Engineer: The target is an Aeromonas head-tail joining protein: MQISARKLSGEPATYTPKQGDPYPVTAFLAAENVMVGARSEPRHQIDLILPELVPPFARQGDQITLRGRQYRIDGLLEGSDNGTTLRVMVV

The starting binder is a nanobody, numbered sequentially along its chain: QVQLQESGGGLVQAGGSLRLSCAASGRTSSIQIMAWFRQTPGKEREFVAAILWKSGSPLYADSVKGRLTISRGNAKNTVSLQMNVLKPDDTAVYYCAALSWTPSGDSLYWGQGTQVTVSS

The predicted pose of the binder on its target:
Amino acid sequence: MQISARKLSGEPATYTPKQGDPYPVTAFLAAENVMVGARSEPRHQIDLILPELVPPFARQGDQITLRGRQYRIDGLLEGSDNGTTLRVMVV
Amino acid sequence: QVQLQESGGGLVQAGGSLRLSCAASGRTSSIQIMAWFRQTPGKEREFVAAILWKSGSPLYADSVKGRLTISRGNAKNTVSLQMNVLKPDDTAVYYCAALSWTPSGDSLYWGQGTQVTVSS
């Protein structure tokens, strides 16, 4: 039982660090079009599996490609699912 | 800025235990993750353990799982690493790290390190 329930519901994605080669990850699109302020562009929330990250940090400016769309990380939210997942805010 | 100060390193026999501590000071309200890394001469720093700061949720490297425990410390803005059943391969400089998010971006801060030496 090494896979959290969130990982079972996740999809194949690609994590592209600002420095380094892209690598495959599991991602879950947890929320779409979350409004931040009246004039901000919509944000989205993506869950990542921390052990899949190298190192196990998500950094501002890193990209996630999910379902053919590129997202850029601009915030970290609190992790969930027994500490094996991390929710990030993306644009 | 965030400043990190490690303590608790030392010399211990194989099978023994040590408890490392790291205190954060400065602009600590922006810390999202605190972590421990270790490094031996000639190698890259190796991830050991991390804790999500608000939830207290831990994450471990496979090589230390079951032997090391990361937790928030008793003092404000501290993290601890309880190290049990130590092996000679655990000999390294242990660095505390903090990932901080500010309006100007994220930053990864490092302490100066504390030496752990495990003799056989």

Where does it sit?

Analyst: It covers a hydrophobic patch around the target's P56, F57 and L76, bordered by the charged R59 and D74 and the loop from L77 to T84. All structures and binding effects here are computed from modelled interfaces, not measured.

Engineer: The first step mutates the binder: Q to L at position 32 in CDR1 and L to R at position 99 in CDR3. Q32 touches the target's L76, and L99 its F57 and R59. Is this bad news for predicted binding?

Analyst: Yes, it suffers badly, and no reliable pose emerges. An arginine facing the target's R59 may be repelled, though either mutation could be responsible.

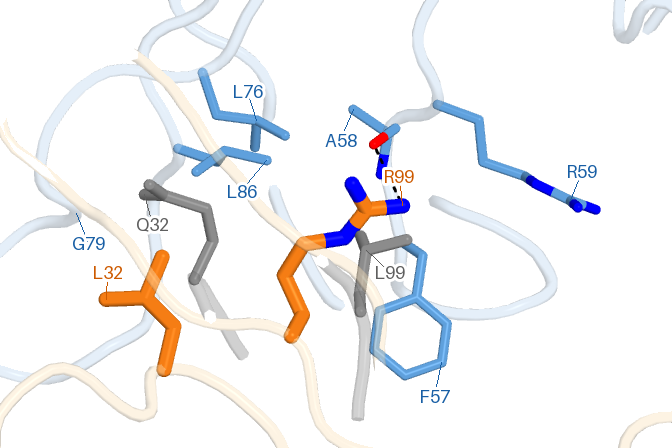
Mutations at 99 and 32 near target F57, R59 and L76, with old side chains gray, new ones orange and target residues blue. Dashes in these pictures mark polar contacts in a single prediction; the text counts only contacts that most of the models share.

Engineer: Next come Q to W at position 32, L to Y at 52, L to P at 59 and L to Y at 99. In CDR2, L52 touches target L50, G79 and L86, and L59 touches target L50, P51 and P56. Likely harmful?

Analyst: Yes, predicted to be very harmful, with no dependable placement. Three bulky rings could crowd the interface, and proline could distort CDR2.

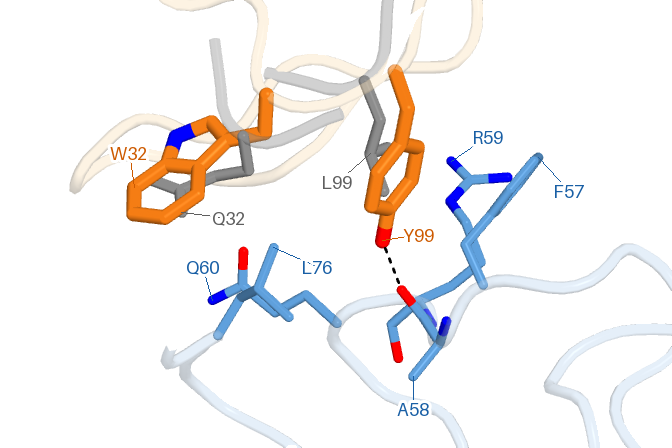
Y replacing L99 and W replacing Q32, near target F57, R59 and L76.

Engineer: Take S to R at position 57, D to K at 106 and L to S at 108. S57 grazes target G83, D106 salt-bridges target R59 and hydrogen-bonds to Q60, and L108 rests on target F57. Is modelled binding preserved?

Analyst: No, it's sharply reduced, and the pose is uncertain. Lysine puts a positive charge where an acid paired with R59, which plausibly contributes.

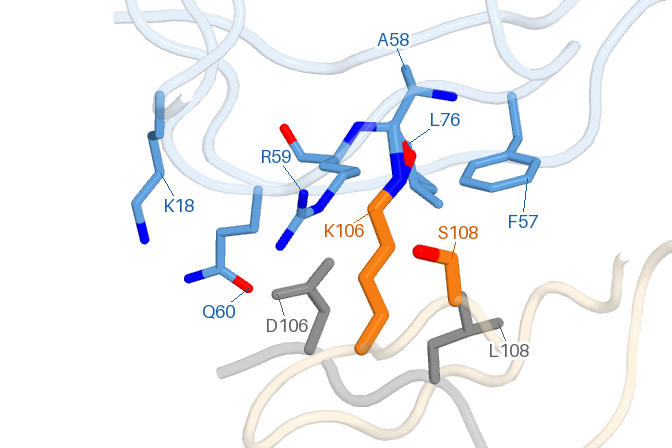
K replacing D106 and S replacing L108, near target F57, R59 and Q60.

Engineer: How would you classify I to W at position 33 with D to W at 106? I33 lies against target F57 and L76, and D106 holds that salt bridge.

Analyst: Strongly detrimental to predicted affinity, with no credible complex. Tryptophan cannot supply the charge pair, and may be too large at 33.

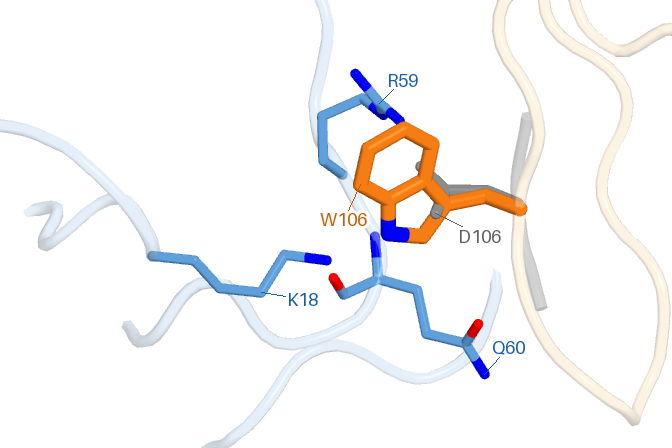
W replacing D106, overlaid on the earlier pose near target R59 and Q60.

Engineer: Now S to T at position 55, S to A at 57 and L to Q at 99. S55 touches target E78, S57 skims target G83, and L99 meets target F57 and R59. Is complex formation favoured?

Analyst: Favoured in the prediction, so this becomes the parent sequence. Q99 keeps the contact with target F57 and hydrogen-bonds to the backbone of target A58. A57 settles against target G83, L108 reaches target R59, and T55 has no stable partner. Glutamine probably suits a spot offering both a ring and an exposed backbone, though it isn't tested alone.

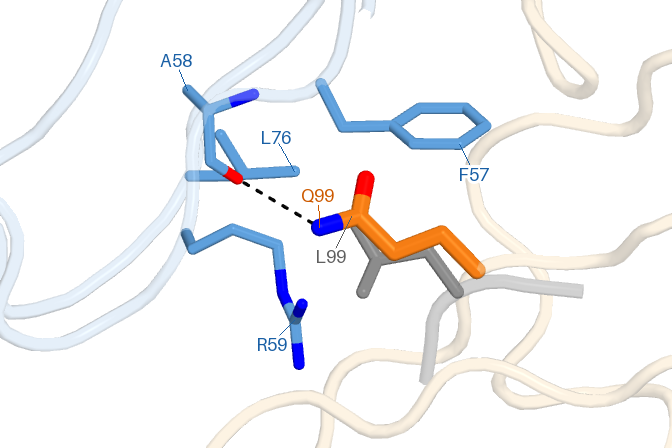
Q replacing L99, near target F57, A58 and R59.

Engineer: On that parent, consider Q to P at position 32, I to V at 33, S to A at 107 and L to W at 108. Q32 touches target L76, I33 target F57, and L108 target F57 and R59, while S107 lacks a steady contact. An upgrade?

Analyst: No, a large predicted downgrade, without a trustworthy pose. Proline may bend CDR1, or tryptophan may crowd the target's F57.

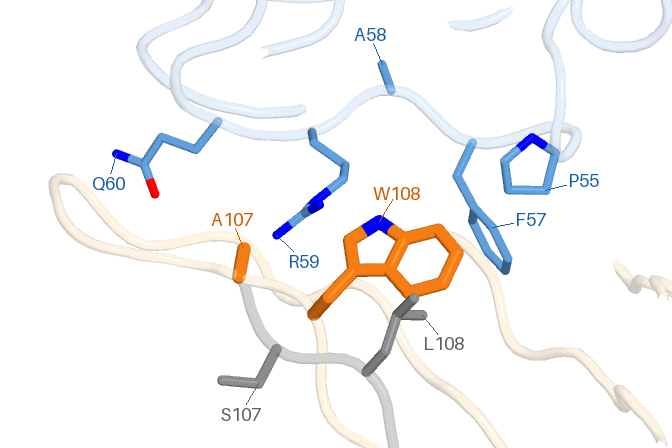
W replacing L108 and A replacing S107, near target F57 and R59.

Engineer: What about L to F at position 52, G to A at 105 and L to G at 108? L52 touches target L50, G105 brushes target Q60, and L108 covers target F57 and R59. Bad news?

Analyst: Yes, predicted binding suffers greatly, and the placement is unresolved. Glycine at 108 removes a contacting side chain, while the other mutations add bulk where room may be scarce.

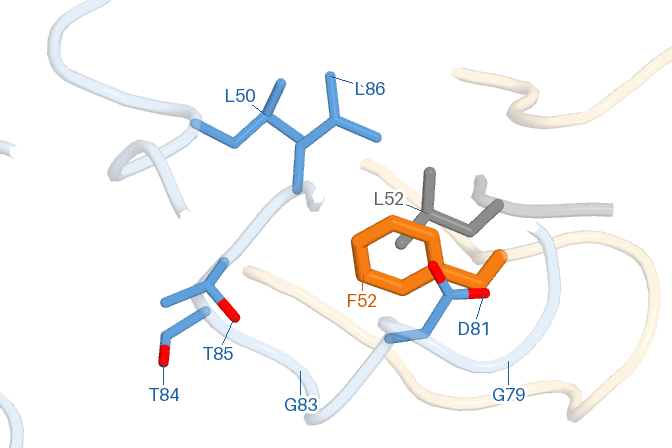
F replacing L52, near target L50, T84 and L86.

Engineer: Then Q to N at position 32, A to R at 57 and Q to D at 99. The old residues touch the target's L76, its G83, and its F57 and A58, respectively. Is harm likely?

Analyst: Yes, severe harm is predicted, with no convincing pose. Aspartate is shorter than glutamine and lacks its donor amide, so it may lose the backbone bond. Arginine could also be too big beside target G83.

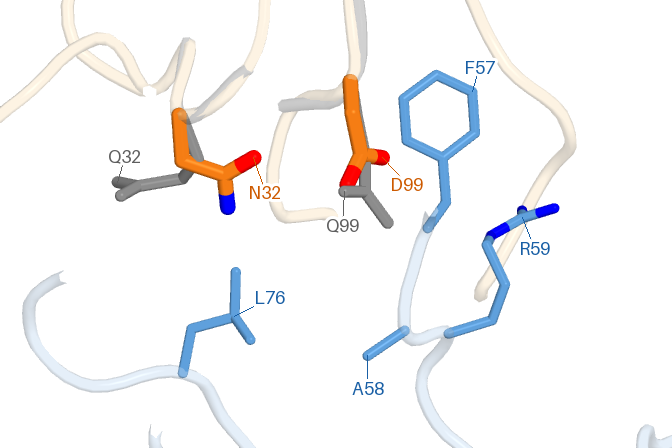
D replacing Q99 and N replacing Q32, overlaid on the earlier pose near target F57, A58 and L76.

Engineer: Take Q to A at position 32 and P to T at 58. Q32 leans on target L76, and P58 only just reaches target G83. Is binding expected to be preserved?

Analyst: Preserved and improved in the model, giving a new parent sequence. Neither new residue holds a steady contact, but the pose shifts. The binder's K54 now hydrogen-bonds with target G79 and D81, while its W101 leaves target R59, Q60 and G75. Trimming a side chain or removing a rigid proline may let the loops reseat, so the benefit looks indirect.

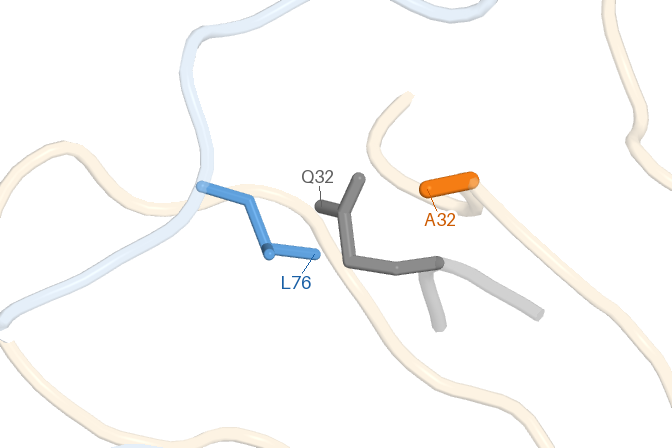
A replacing Q32, beside target L76.

Engineer: Classify T to S at position 55, A to S at 57, Q to L at 99 and T to S at 102. T55 now hydrogen-bonds with target D81 and G83, and A57 touches G83. Q99 meets target F57, A58 and L76, and T102 pairs backbones with L76.

Analyst: Strongly detrimental, as computed. The pose moves, L99 keeps only target F57, S102 disengages and S55 makes only faint contact. K54 loses its hydrogen bonds to target G79 and D81, although S57 gains one to target G83. The net loss of backbone bonds is a likely cause.

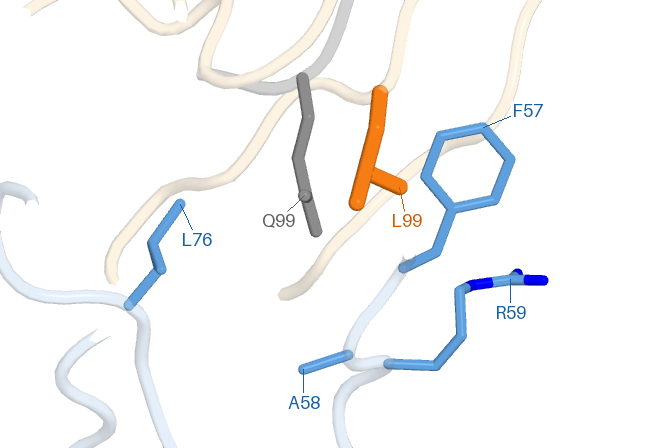
L replacing Q99, near target F57, A58 and L76.

Engineer: Next are A to D at position 57 and D to S at 106. A57 sits on target G83, and D106 pairs with target R59. Favoured or disfavoured?

Analyst: Heavily disfavoured in the prediction, with no settled pose. Serine gives up the salt bridge, and the new acid at 57 may be repelled by the target's D81.

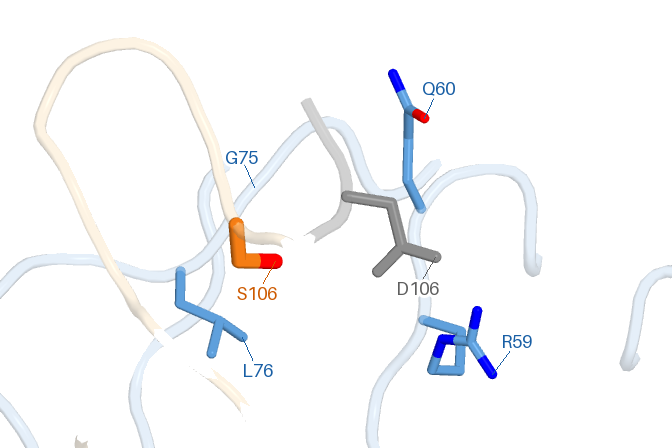
S replacing D106, overlaid on the earlier pose near target R59 and Q60.

Engineer: Consider I to F at position 33, L to W at 59, G to Y at 105 and L to H at 108. I33 and L108 touch target F57, L59 touches target P51, P56 and T84, and G105 pairs backbones with target D74. Is that an upgrade?

Analyst: No, a steep predicted downgrade, lacking any reliable complex. Each mutation puts a ring at an existing contact, so crowding is plausible.

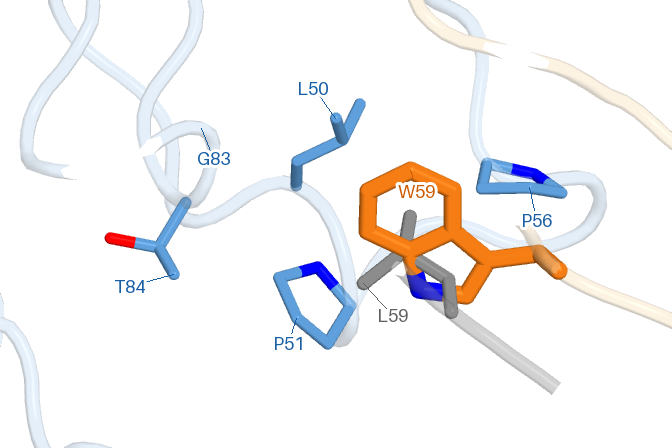
W replacing L59, near target P51, P56 and T84.

Engineer: Now A to P at position 35, S to A at 104 and G to D at 105. A35 touches target F57, and both S104 and G105 hydrogen-bond to target D74. Is this bad news?

Analyst: Yes, modelled binding suffers badly, and no pose is secure. Alanine lacks serine's hydroxyl, aspartate brings like charge toward D74, and proline may disturb the binder's strand.

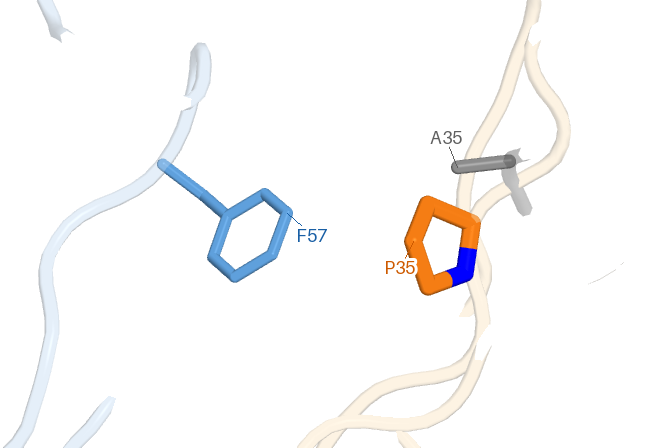
P replacing A35, beside target F57.

Engineer: Are D to K at position 106 and L to T at 108 likely to be harmful? D106 salt-bridges target R59, and L108 touches target F57 and R59.

Analyst: Yes, the predicted loss is large, with no dependable pose. Every variant replacing D106 fares poorly, which suggests the acid matters, though other mutations always accompany it.

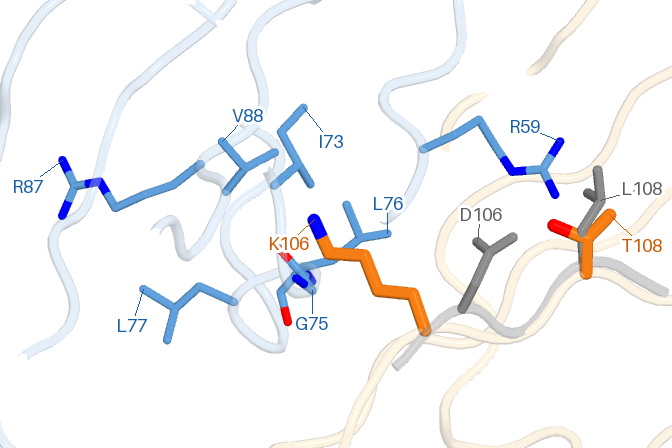
K replacing D106 and T replacing L108, overlaid on the earlier pose near target R59 and L76.

Engineer: Take T to S at position 55, A to V at 57, S to I at 100 and L to D at 108. T55 bonds with target D81 and G83, A57 touches G83, S100 grazes target L76, and L108 meets target F57 and R59. Is predicted binding preserved?

Analyst: Preserved and improved, and this becomes the parent sequence. D108 forms a salt bridge with target R59, A97 gains contact with target F57, and S107 with target L76. S55, V57 and I100 touch only lightly, and some CDR2 contacts with target D81 and T84 go. The charge pair may explain why this replacement of L108 fares better than the others, but it isn't isolated.

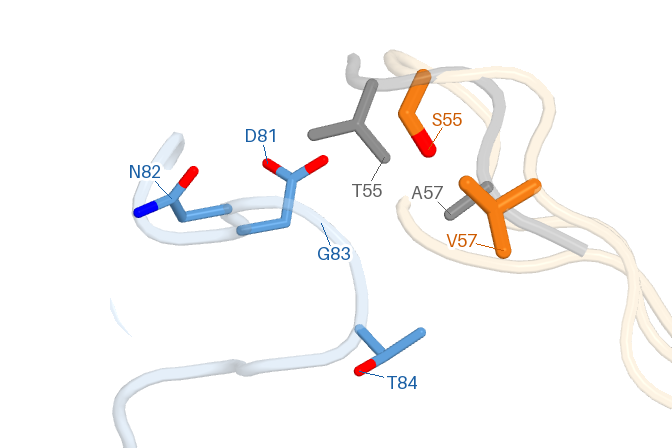
S replacing T55 and V replacing A57, near target D81, G83 and T84.

Engineer: How do you classify I to V at position 33, S to L at 55 and I to F at 100? I33 touches target F57, S55 skims target D81 and G83, and I100 skims target L76.

Analyst: Strongly detrimental to predicted affinity. V33 still meets target F57, L55 lies against target N82 and G83, and F100 stays marginal. However, K54 and W101 lose contact with target D81, and W101 with G79 too. Leucine may push that loop away, but the contacts don't settle the cause.

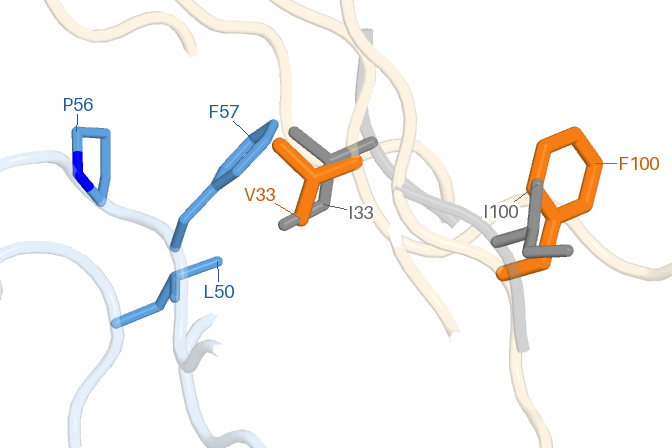
V replacing I33 and F replacing I100, with target L50, P56 and F57.

Engineer: Which design is best overall?

Analyst: The parent sequence from step fifteen, predicted to be far better than the start, with a moderately confident interface: QVQLQESGGGLVQAGGSLRLSCAASGRTSSIAIMAWFRQTPGKEREFVAAILWKSGVTLYADSVKGRLTISRGNAKNTVSLQMNVLKPDDTAVYYCAAQIWTPSGDSDYWGQGTQVTVSS

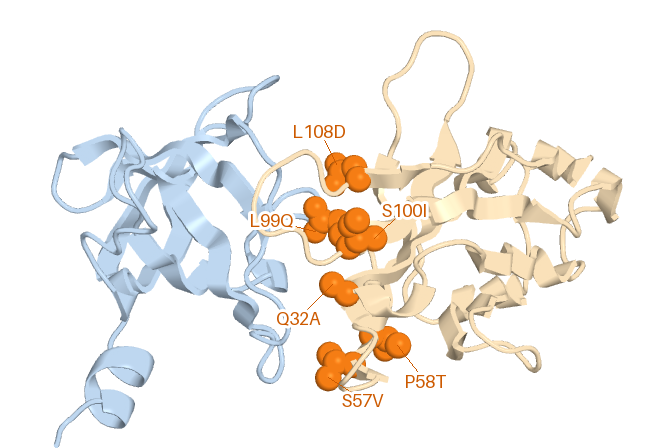
The final complex, with the target pale blue, the binder pale orange and side chains differing from the start as orange spheres.

Engineer: So what does this target want?

Analyst: The predictions favour hydrophobic cover for the target's P55, P56 and F57, supplied by the binder's I33, A35, F37, F47, L59 and A97. L52 covers target L50, and W101 lies along the target's L76 to D81 stretch.

Around that, they favour matched polar partners: Q99 for the backbone of target A58, D108 for target R59, and K54 for target D81. Binder D106 bonds with target Q60, S104 and G105 with target D74, and T102 with the backbone of target L76. Small residues suit binder positions 32 and 55.

They disfavour variants with positive charge near target R59, charged residues at binder 57, loss of D106, new prolines or extra rings at existing contacts. Those mutations all come in groups, so each warning is an inference.